# Fitting a nanobody to a CheX-like domain

The starting design is a 116-residue nanobody that sits against helices and a connecting loop of its target, a chemotaxis phosphatase CheX-like domain-containing protein from Virgisporangium. All structures here are computed, so read every effect on binding as a prediction rather than a measurement.

Target sequence: MTTHEMPQESDLWAITEMIWASYLDPLGENPLMAGAAPHKDDDVHGSVSVTGAWDGQVVVTFSQVAAQRATAALLGIDFEEVSSADVMDAVGELVNIIGGSVKSLMPQPTVLSLPSVRTGPPGELVGTEMLVLTGTWMEEPVSIAVLESADAYAGTGGTSR

Starting binder: EVKLVESGGGLVQPGGSLRLSCAASGSNSDMARMGWYRQTPGKQRDLVADIRLSSVPKYGDSVKGRFTISRDNTKNTVYLQMNSLKPEDTAVYYCYGKGFGGPEYWGQGTQVTVSS

Co-folded model of the target and the binder:
Amino acid sequence: MTTHEMPQESDLWAITEMIWASYLDPLGENPLMAGAAPHKDDDVHGSVSVTGAWDGQVVVTFSQVAAQRATAALLGIDFEEVSSADVMDAVGELVNIIGGSVKSLMPQPTVLSLPSVRTGPPGELVGTEMLVLTGTWMEEPVSIAVLESADAYAGTGGTSR
Amino acid sequence: EVKLVESGGGLVQPGGSLRLSCAASGSNSDMARMGWYRQTPGKQRDLVADIRLSSVPKYGDSVKGRFTISRDNTKNTVYLQMNSLKPEDTAVYYCYGKGFGGPEYWGQGTQVTVSS
């Protein structure tokens, strides 16, 4: 007997396609395509934590060009006008949107943290990768990872929320 | 629903100054960009200035050096300081706001008249 049906890869993909259609590519001209998403040392990472009945994290990773493209779309400005500060603001908003959608699929109640955004190589991920989506957007790598708390416990003990 | 409320317009002599303000109320999200457009009768609205959440400003060519835009993100309020005003600055000034991902909002407009 299951108490809650956990989301699957197809759910993450459906959320992502809806977010692209709503915020990043409303004309449908450049959809996100499944595929390998190799990372670079200057990628942009946005993350939010979910705590409560389920504990975990949502991490969205963009290449610099993909982050700038998303920023231009979200702010309604030309690509060449995008600044690094704009990217931080826009990726933060985007990970809030994605994280909120993922949170809605989890056992409730839960709360979503404020977003954290940084530039750099892949960070230390805390937790077990529950779901991972990788792909390209206009040939630029994008990934979304849903992690269940690292302290979700190969054994007993440890802190959890 | 987001509502933009403008203030600060009026009549001023050439060379004078005015300060416009516009507060966004409603929705819980910060505006990605806020700013001002102006319109004279029979013409389309022209950008005066806008400013991003990151506080990066953009100005129309005719106002560079004379007008300064700023924003207070804690109050969701944008300000336009207008100095060295000319008769050509006479127009209705509309507050403008853009949310992340598409929605755009306009204020009701405030008249600025520069006349001796």
């Amino acid at each position: 007997m299951t108490t809650h049906e956990m989301p699957q890869e197809s759910d993450l993909w459906a959320i992502t396609e809806m977010i692209w259609a709503s915020y990043l590519d409303p004309l449908g001209e450049n959809p996100l395509m499944a595929g390998a998403a190799p990372h670079k040392d200057d990628d942009v990472h946005g993350s939010v934590s979910v705590t409560g009945a389920w504990d975990g994290q949502v991490v969205v990773t963009f290449s610099q060009v993909a982050a700038q493209r998303a920023t231009a779309a979200l702010l309604g400005i030309d690509f060449e006008e995008v600044s690094s500060a704009d990217v931080m603001d826009a990726v933060g908003e985007l990970v809030n949107i994605i994280g909120g959608s993922v949170k809605s699929l989890m056992p409730q109640p839960t709360v979503l943290s404020l977003p954290s955004v940084r530039t750099g190589p892949p960070g230390e991920l805390v937790g077990t990768e529950m779901l991972v989506l990788t792909g390209t957007w206009m040939e630029e790598p994008v990934s979304i990872a849903v992690l269940e708390s690292a302290d979700a416990y190969a054994g007993t003990g440890g802190t959890s929320r | 629903e987001v509502k933009l409320v403008e203030s600060g317009g009026g009549l001023v002599q050439p060379g004078g100054s005015l300060r416009l303000s516009c507060a966004a109320s409603g929705s819980n999200s910060d505006m990605a960009r806020m700013g001002w457009y102006r319109q004279t009768p029979g013409k389309q609205r022209d950008l005066v200035a806008d400013i991003r959440l990151s506080s990066v400003p953009k100005y129309g060519d005719s106002v560079k050096g004379r007008f300064t835009i700023s924003r207070d993100n804690t109050k969701n309020t944008v300000y336009l300081q207008m100095n060295s005003l000319k008769p050509e600055d006479t127009a209705v000034y509309y507050c403008y706001g853009k949310g992340f991902g598409g929605p755009e909002y306009w204020g009701q407009g405030t008249q600025v008249t520069v006349s001796s």

Numbering is sequential along each chain, not by an antibody scheme. The binder's CDR2 loop faces the acidic target residues E81, D86 and D89. CDR1 meets target L75 and G76, while CDR3 covers target L74 through G76 and reaches A90 and E93.

## Round 1

Problem: Binder L53, in CDR2, rests against target D89. How does L to F at position 53 affect complex formation?

Solution: It is predicted to leave complex formation about the same, so the starting design stays. The ring also rests against D89, apparently offering the acid nothing more than leucine does.

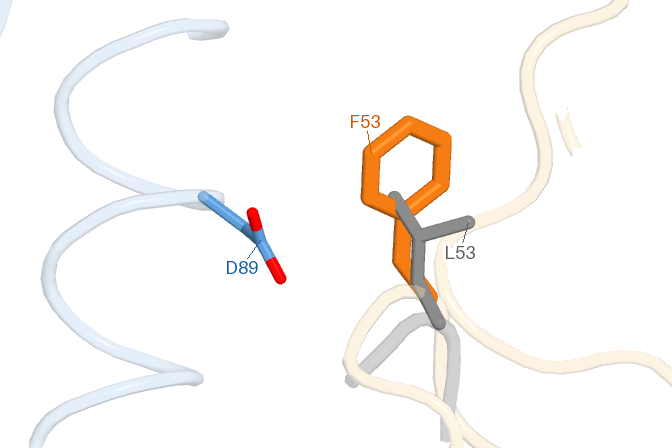
L to F at position 53 beside target D89, with the old side chain gray, the new one orange and target residues blue. Here and below, any dashes link polar atoms that lie close in one sampled model; the description keeps to bonds found in a majority of the models.

## Round 2

Problem: The replacements are S to G at position 29, S to Y at 54, G to D at 99 and F to Y at 100. Binder S29 has no steady contact, S54 hydrogen-bonds to target D86 and D89, and G99 grazes target L74. Binder F100 nestles among target L74, L75, A90 and E93. Is this version a better binder?

Solution: No, it is predicted to be far poorer. No reliable pose emerges. Tyrosine may crowd the serine's place, but no single replacement can be blamed.

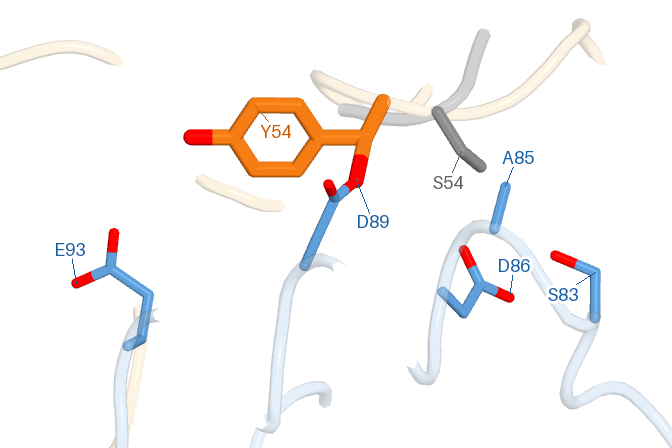
S to Y at position 54, with target A85, D86 and D89.

## Round 3

Problem: Binder F100 lies against target L74, L75, A90 and E93. Does F to L at position 100 make a weaker or stronger partner?

Solution: Much weaker, the prediction says. The binder finds no convincing placement. Leucine is hydrophobic too, but may be too short to span this patch.

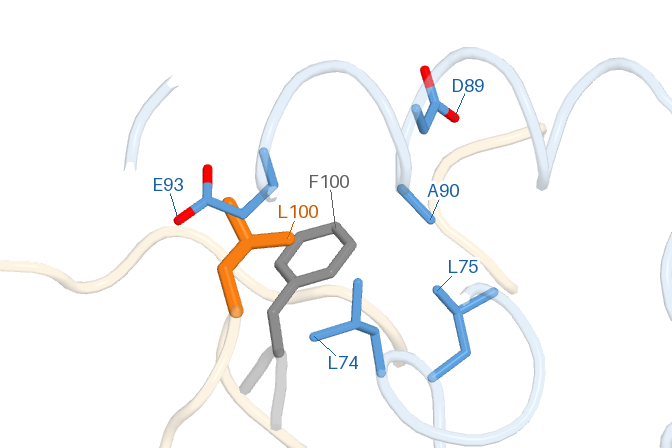
F to L at position 100, laid onto the earlier pose, with target L74, L75, A90 and E93.

## Round 4

Problem: If we introduce F to M at position 100, facing that same patch, should we expect improvement?

Solution: No, expect no meaningful change, and phenylalanine stays. Methionine keeps the ring's partners and also touches target D89. Its long, flexible chain probably reaches where branched leucine cannot.

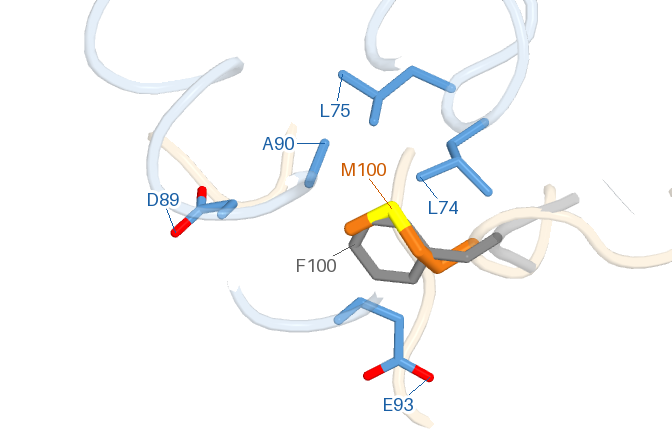
F to M at position 100, with target L74, L75, D89, A90 and E93.

## Round 5

Problem: Take L to R at position 53, S to R at 54, K to H at 98 and F to K at 100. Binder L53 and S54 contact target D89, while binder K98 and F100 contact target L75. Would you agree that this variant binds better?

Solution: Disagree; it is predicted to bind far worse. Its placement is uncertain. A charge among the target's leucines is one plausible cost, though it is not tested alone.

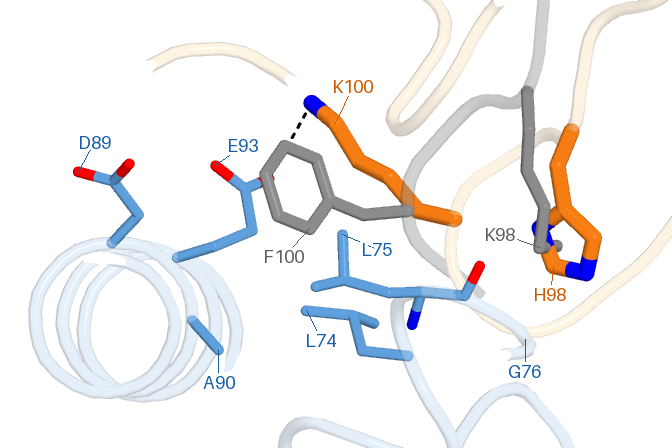
F to K at position 100 and K to H at 98, with target L74, L75, G76 and A90.

## Round 6

Problem: Binder K98 leans on target L75 and G76. What does K to R at position 98 do to the interaction?

Solution: Nothing notable; the modelled interaction holds, and lysine stays. Arginine adds hydrogen bonds to the backbone of target A73 and L75, a reminder that extra contacts need not bring a net gain.

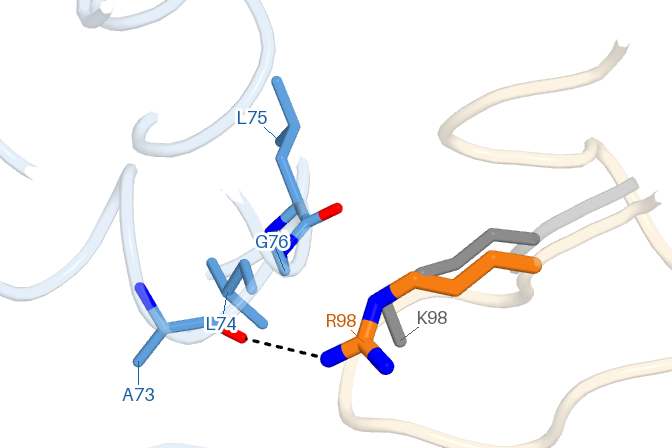
K to R at position 98, with target A73 through G76.

## Round 7

Problem: Binder L53 touches target D89. What do you predict for complex formation after L to K at position 53?

Solution: Complex formation is predicted to be strongly favoured, and this becomes the best design so far. Lysine still touches D89, with no salt bridge seen, and binder D30 now lies near the like-charged target E93. These contacts do not explain the gain. A reasonable inference is that positive charge suits this acidic surface better than leucine or phenylalanine.

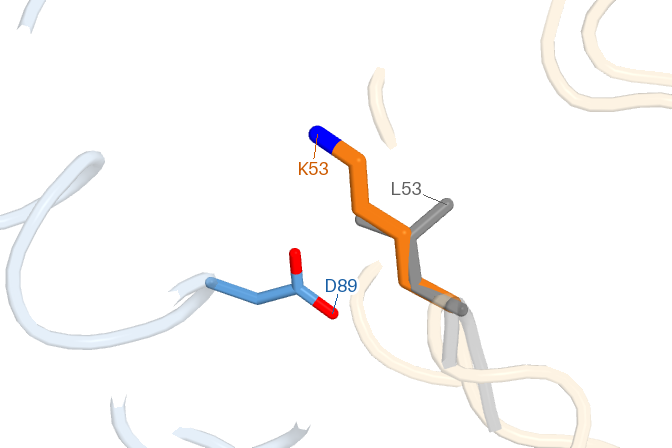
L to K at position 53, beside target D89.

## Round 8

Problem: Binder R52 touches target I77 and forms salt bridges with E81 and D86. Does R to K at position 52 give a better binder than the best design so far?

Solution: No, they are predicted to be on par, so arginine stays. Lysine keeps the D86 bridge and a hydrogen bond to the E81 backbone, loses the E81 bridge, and touches target L75. Either positive side chain seems adequate.

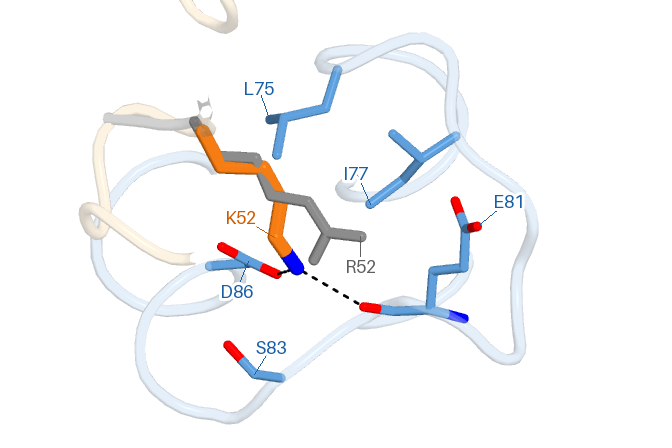
R to K at position 52, with target L75, I77, E81 and D86.

## Round 9

Problem: Combine D to I at position 30, R to K at 52, V to G at 56 and K to R at 98. Binder D30 sits near target E93, and binder R52 pairs with target E81 and D86. Binder V56 has no steady contact, and K98 meets target L75 and G76. Is this a weaker or stronger partner?

Solution: Stronger, by prediction, and all four replacements are carried forward. Binder K52 and R98 make the contacts they made separately, while I30 and G56 have no lasting partners. Binder S54 leaves target A85 and D86 for another hydrogen bond to D89, and binder S55 takes up D86. Removing repulsion at position 30 may help, but the gain belongs to the combination.

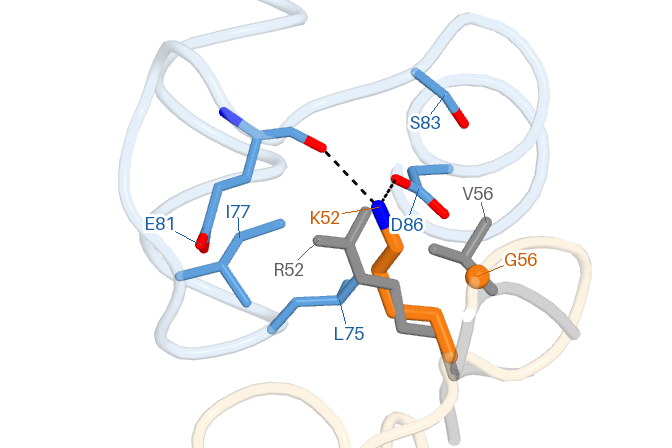
R to K at position 52 and V to G at 56, with target L75, E81 and D86.

## Round 10

Problem: Consider K to R at positions 52 and 58, R to K at 98 and G to Q at 99. In that order, the old residues pair with target D86, pair with E81, bond to the A73 and L75 backbone, and graze L74. Should we expect improvement?

Solution: No, expect a decline; the round 9 design stays. Both salt bridges survive and binder Q99 still only grazes the target, but K98 lacks the backbone hydrogen bonds. Their loss may contribute, although lysine and arginine are level in round 6.

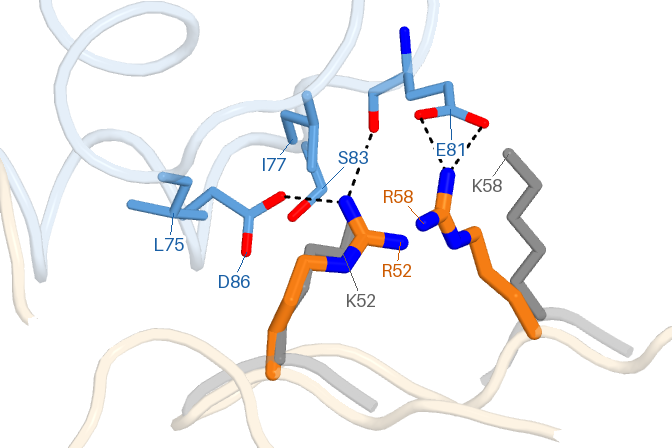
K to R at positions 52 and 58, with target I77, E81 and D86.

## Round 11

Problem: Try R to I at position 33, K to L at 53, K to R at 58 and R to K at 98. Binder R33 and R98 hydrogen-bond to the backbone around target L75, while binder K53 and K58 meet target D89 and E81, respectively. Would you agree that binding improves?

Solution: Disagree; predicted binding is far worse. There is no dependable pose to inspect. Undoing round 7 while removing both backbone-binding arginines is a likely explanation.

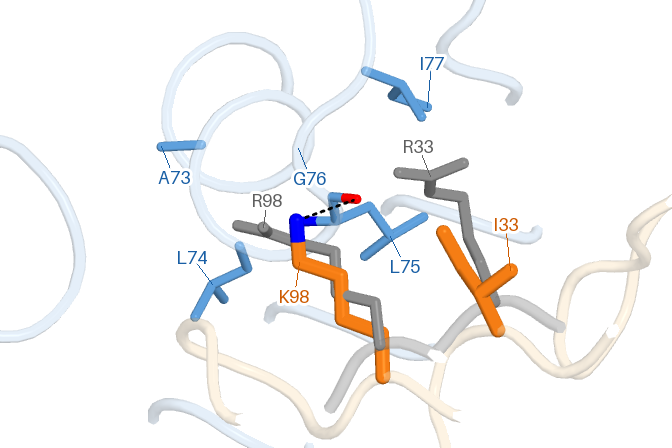
R to K at position 98 and R to I at 33, with target A73 through I77.

## Round 12

Problem: Make S to V at position 55, K to A at 58, G to T at 99 and G to A at 101. Binder S55 hydrogen-bonds to target S83 and D86, and binder K58 pairs with target E81. Both glycines meet target L74, binder G101 through a backbone hydrogen bond. What happens to the interaction?

Solution: It is predicted to loosen greatly. The pose is unresolved. Valine and alanine cannot supply the polar side-chain contacts, and replacing the glycines may strain CDR3.

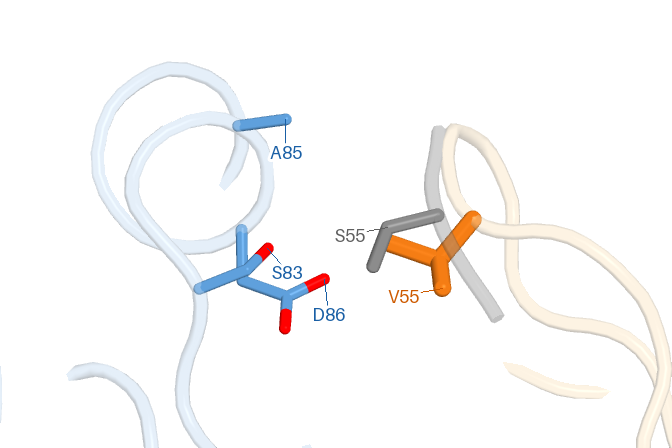
S to V at position 55, with target S83, A85 and D86.

## Round 13

Problem: Take K to R at position 52, K to L at 53, R to K at 98 and G to Q at 99. The old residues' partners include target D86, D89, L75 and L74, respectively. How does complex formation respond?

Solution: It is predicted to be strongly disfavoured. Binder R52 bridges target E81 and D86, and the leucine touches D89, but binder K98 loses the backbone bonds. Round 10 shares three of these replacements and declines less, which again suggests that the charge at position 53 matters.

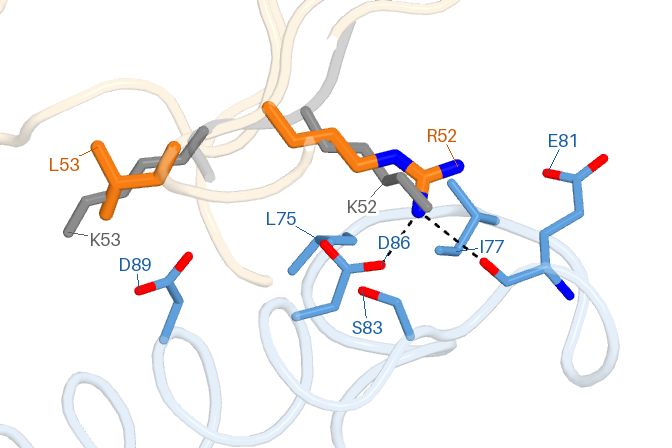
K to R at position 52 and K to L at 53, with target E81, D86 and D89.

## Round 14

Problem: The replacements are S to D at position 55, K to P at 58, F to P at 100 and G to M at 102. Binder S55 and K58 engage target D86 and E81, respectively. Binder F100 covers the target's leucine patch, which binder G102 skims at L74. Is this version the better binder?

Solution: No, it is computed to be far poorer. No trustworthy pose results. Aspartate may repel target D86, and the prolines may distort the backbone while removing useful side chains.

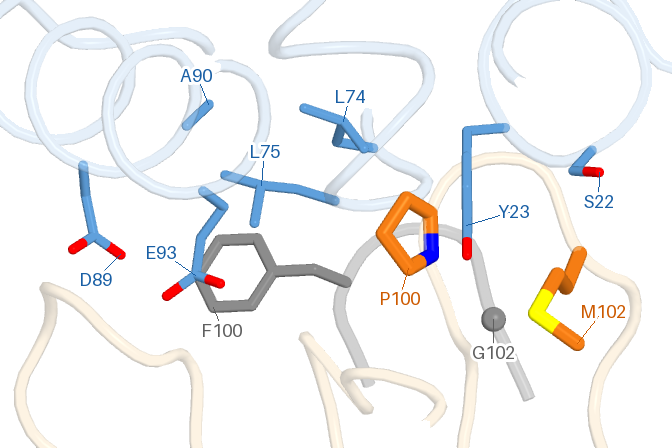
F to P at position 100 and G to M at 102, with target S22, Y23, L74, L75 and E93.

## Round 15

Problem: Combine R to M at position 33, S to H at 54, S to L at 55 and F to V at 100. The arginine bonds to target L75 and G76, the serines bond to target S83, D86 and D89, and the phenylalanine covers the leucine patch. Is this partner weaker or stronger?

Solution: Much weaker, as modelled. Its position on the target is unclear. Disrupted hydrogen bonds and an undersized valine could both contribute.

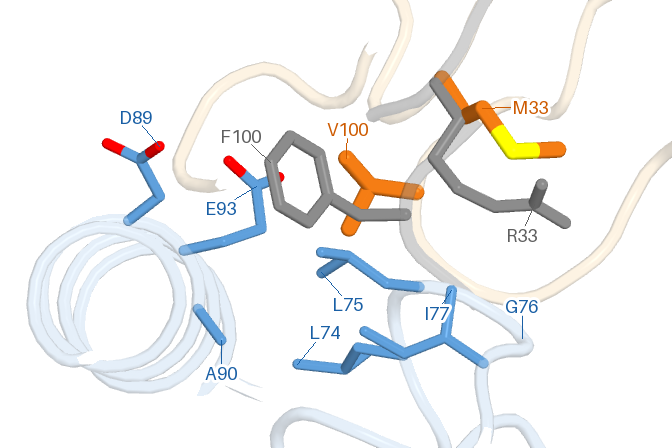
F to V at position 100 and R to M at 33, laid onto the earlier pose, with target L74 through I77 and A90.

## Round 16

Problem: Binder R98 hydrogen-bonds to the backbone of target A73 and L75 and lies against G76. Should we expect improvement from R to G at position 98?

Solution: No, expect a steep decline. The model settles on no clear pose. Glycine removes the whole side chain and may also make CDR3 too flexible.

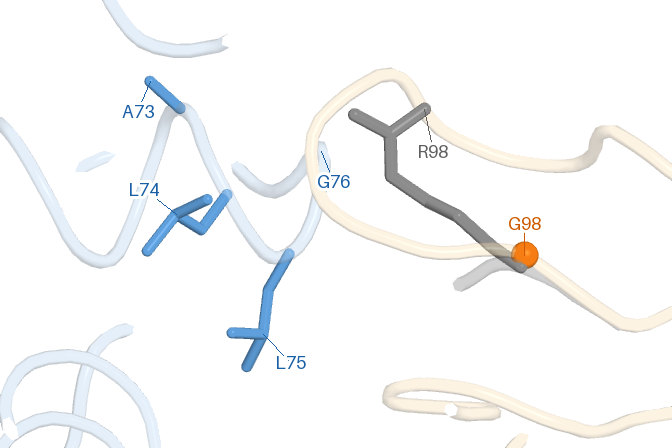
R to G at position 98, laid onto the earlier pose, with target A73 through G76.

## Round 17

Problem: Starting from those same arginine contacts, would you agree that R to Q at position 98 gives a better binder?

Solution: Disagree; it is predicted to bind far worse. No reliable placement appears, although glutamine can donate hydrogen bonds. Since lysine serves in earlier designs, length and positive charge probably matter here.

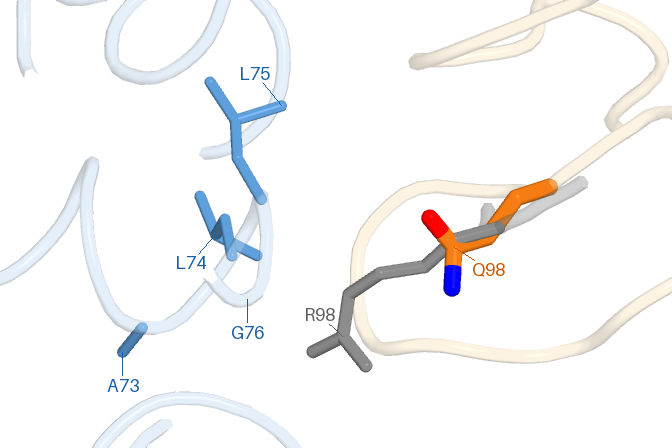
R to Q at position 98, with target A73 through G76.

## Round 18

Problem: Binder R33 hydrogen-bonds to the backbone of target L75 and G76 and touches I77. What does R to S at position 33 do to the interaction?

Solution: It greatly loosens the predicted interaction. Serine makes no steady contact, binder R98 loses its bond to target A73, and binder F100 leaves target A90. The arginine therefore seems to help seat CDR3 as well as grip the target.

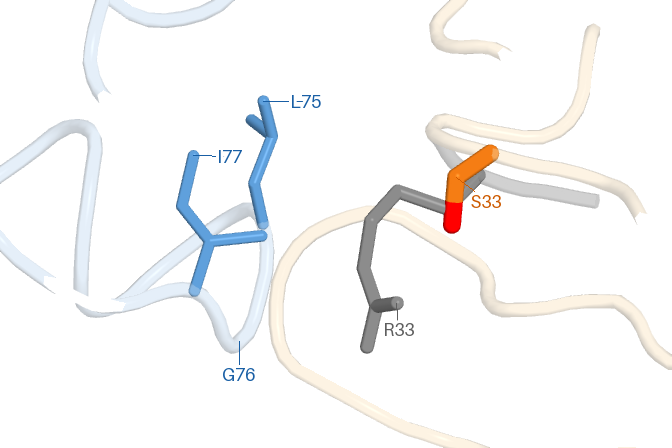
R to S at position 33, with target L75, G76 and I77.

## What this target wants

The best design overall comes from round 9 and is predicted to bind far better than the start, with a confidently modelled interface. It carries D to I at position 30, R to K at 52, L to K at 53, V to G at 56 and K to R at 98.

Final binder: EVKLVESGGGLVQPGGSLRLSCAASGSNSIMARMGWYRQTPGKQRDLVADIKKSSGPKYGDSVKGRFTISRDNTKNTVYLQMNSLKPEDTAVYYCYGRGFGGPEYWGQGTQVTVSS

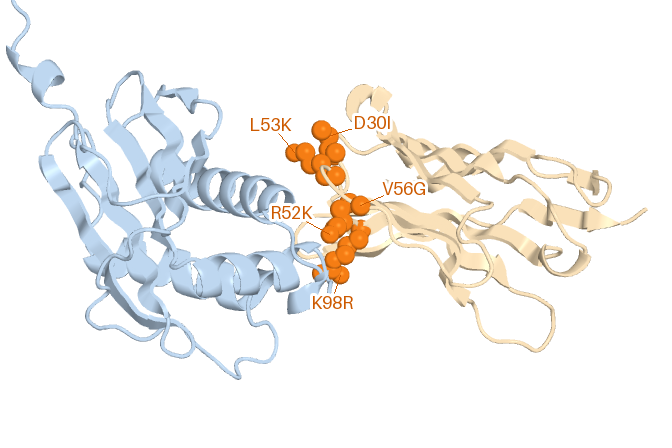
The final complex, with the target pale blue, the binder pale orange and side chains that differ from the start as orange spheres.

Opposite target E81, D86 and D89, the predictions favour a positive, polar CDR2. Lysine at binder position 53 has the clearest support, and either lysine or arginine serves at 52. Binder S54, S55 and K58 supply hydrogen bonds and a salt bridge, though none is tested alone.

Where the target helix ends, around A73 through G76, the predictions favour long, positive side chains that reach the backbone, namely arginine at binder positions 33 and 98. Lysine at 98 is tolerated in the earlier designs. The patch around target L74, L75 and A90 suits a hydrophobic residue with reach at binder position 100, either phenylalanine or methionine.

The predictions argue against serine at binder position 33, an uncharged hydrophobic residue at 53, glycine or glutamine at 98, and leucine at 100.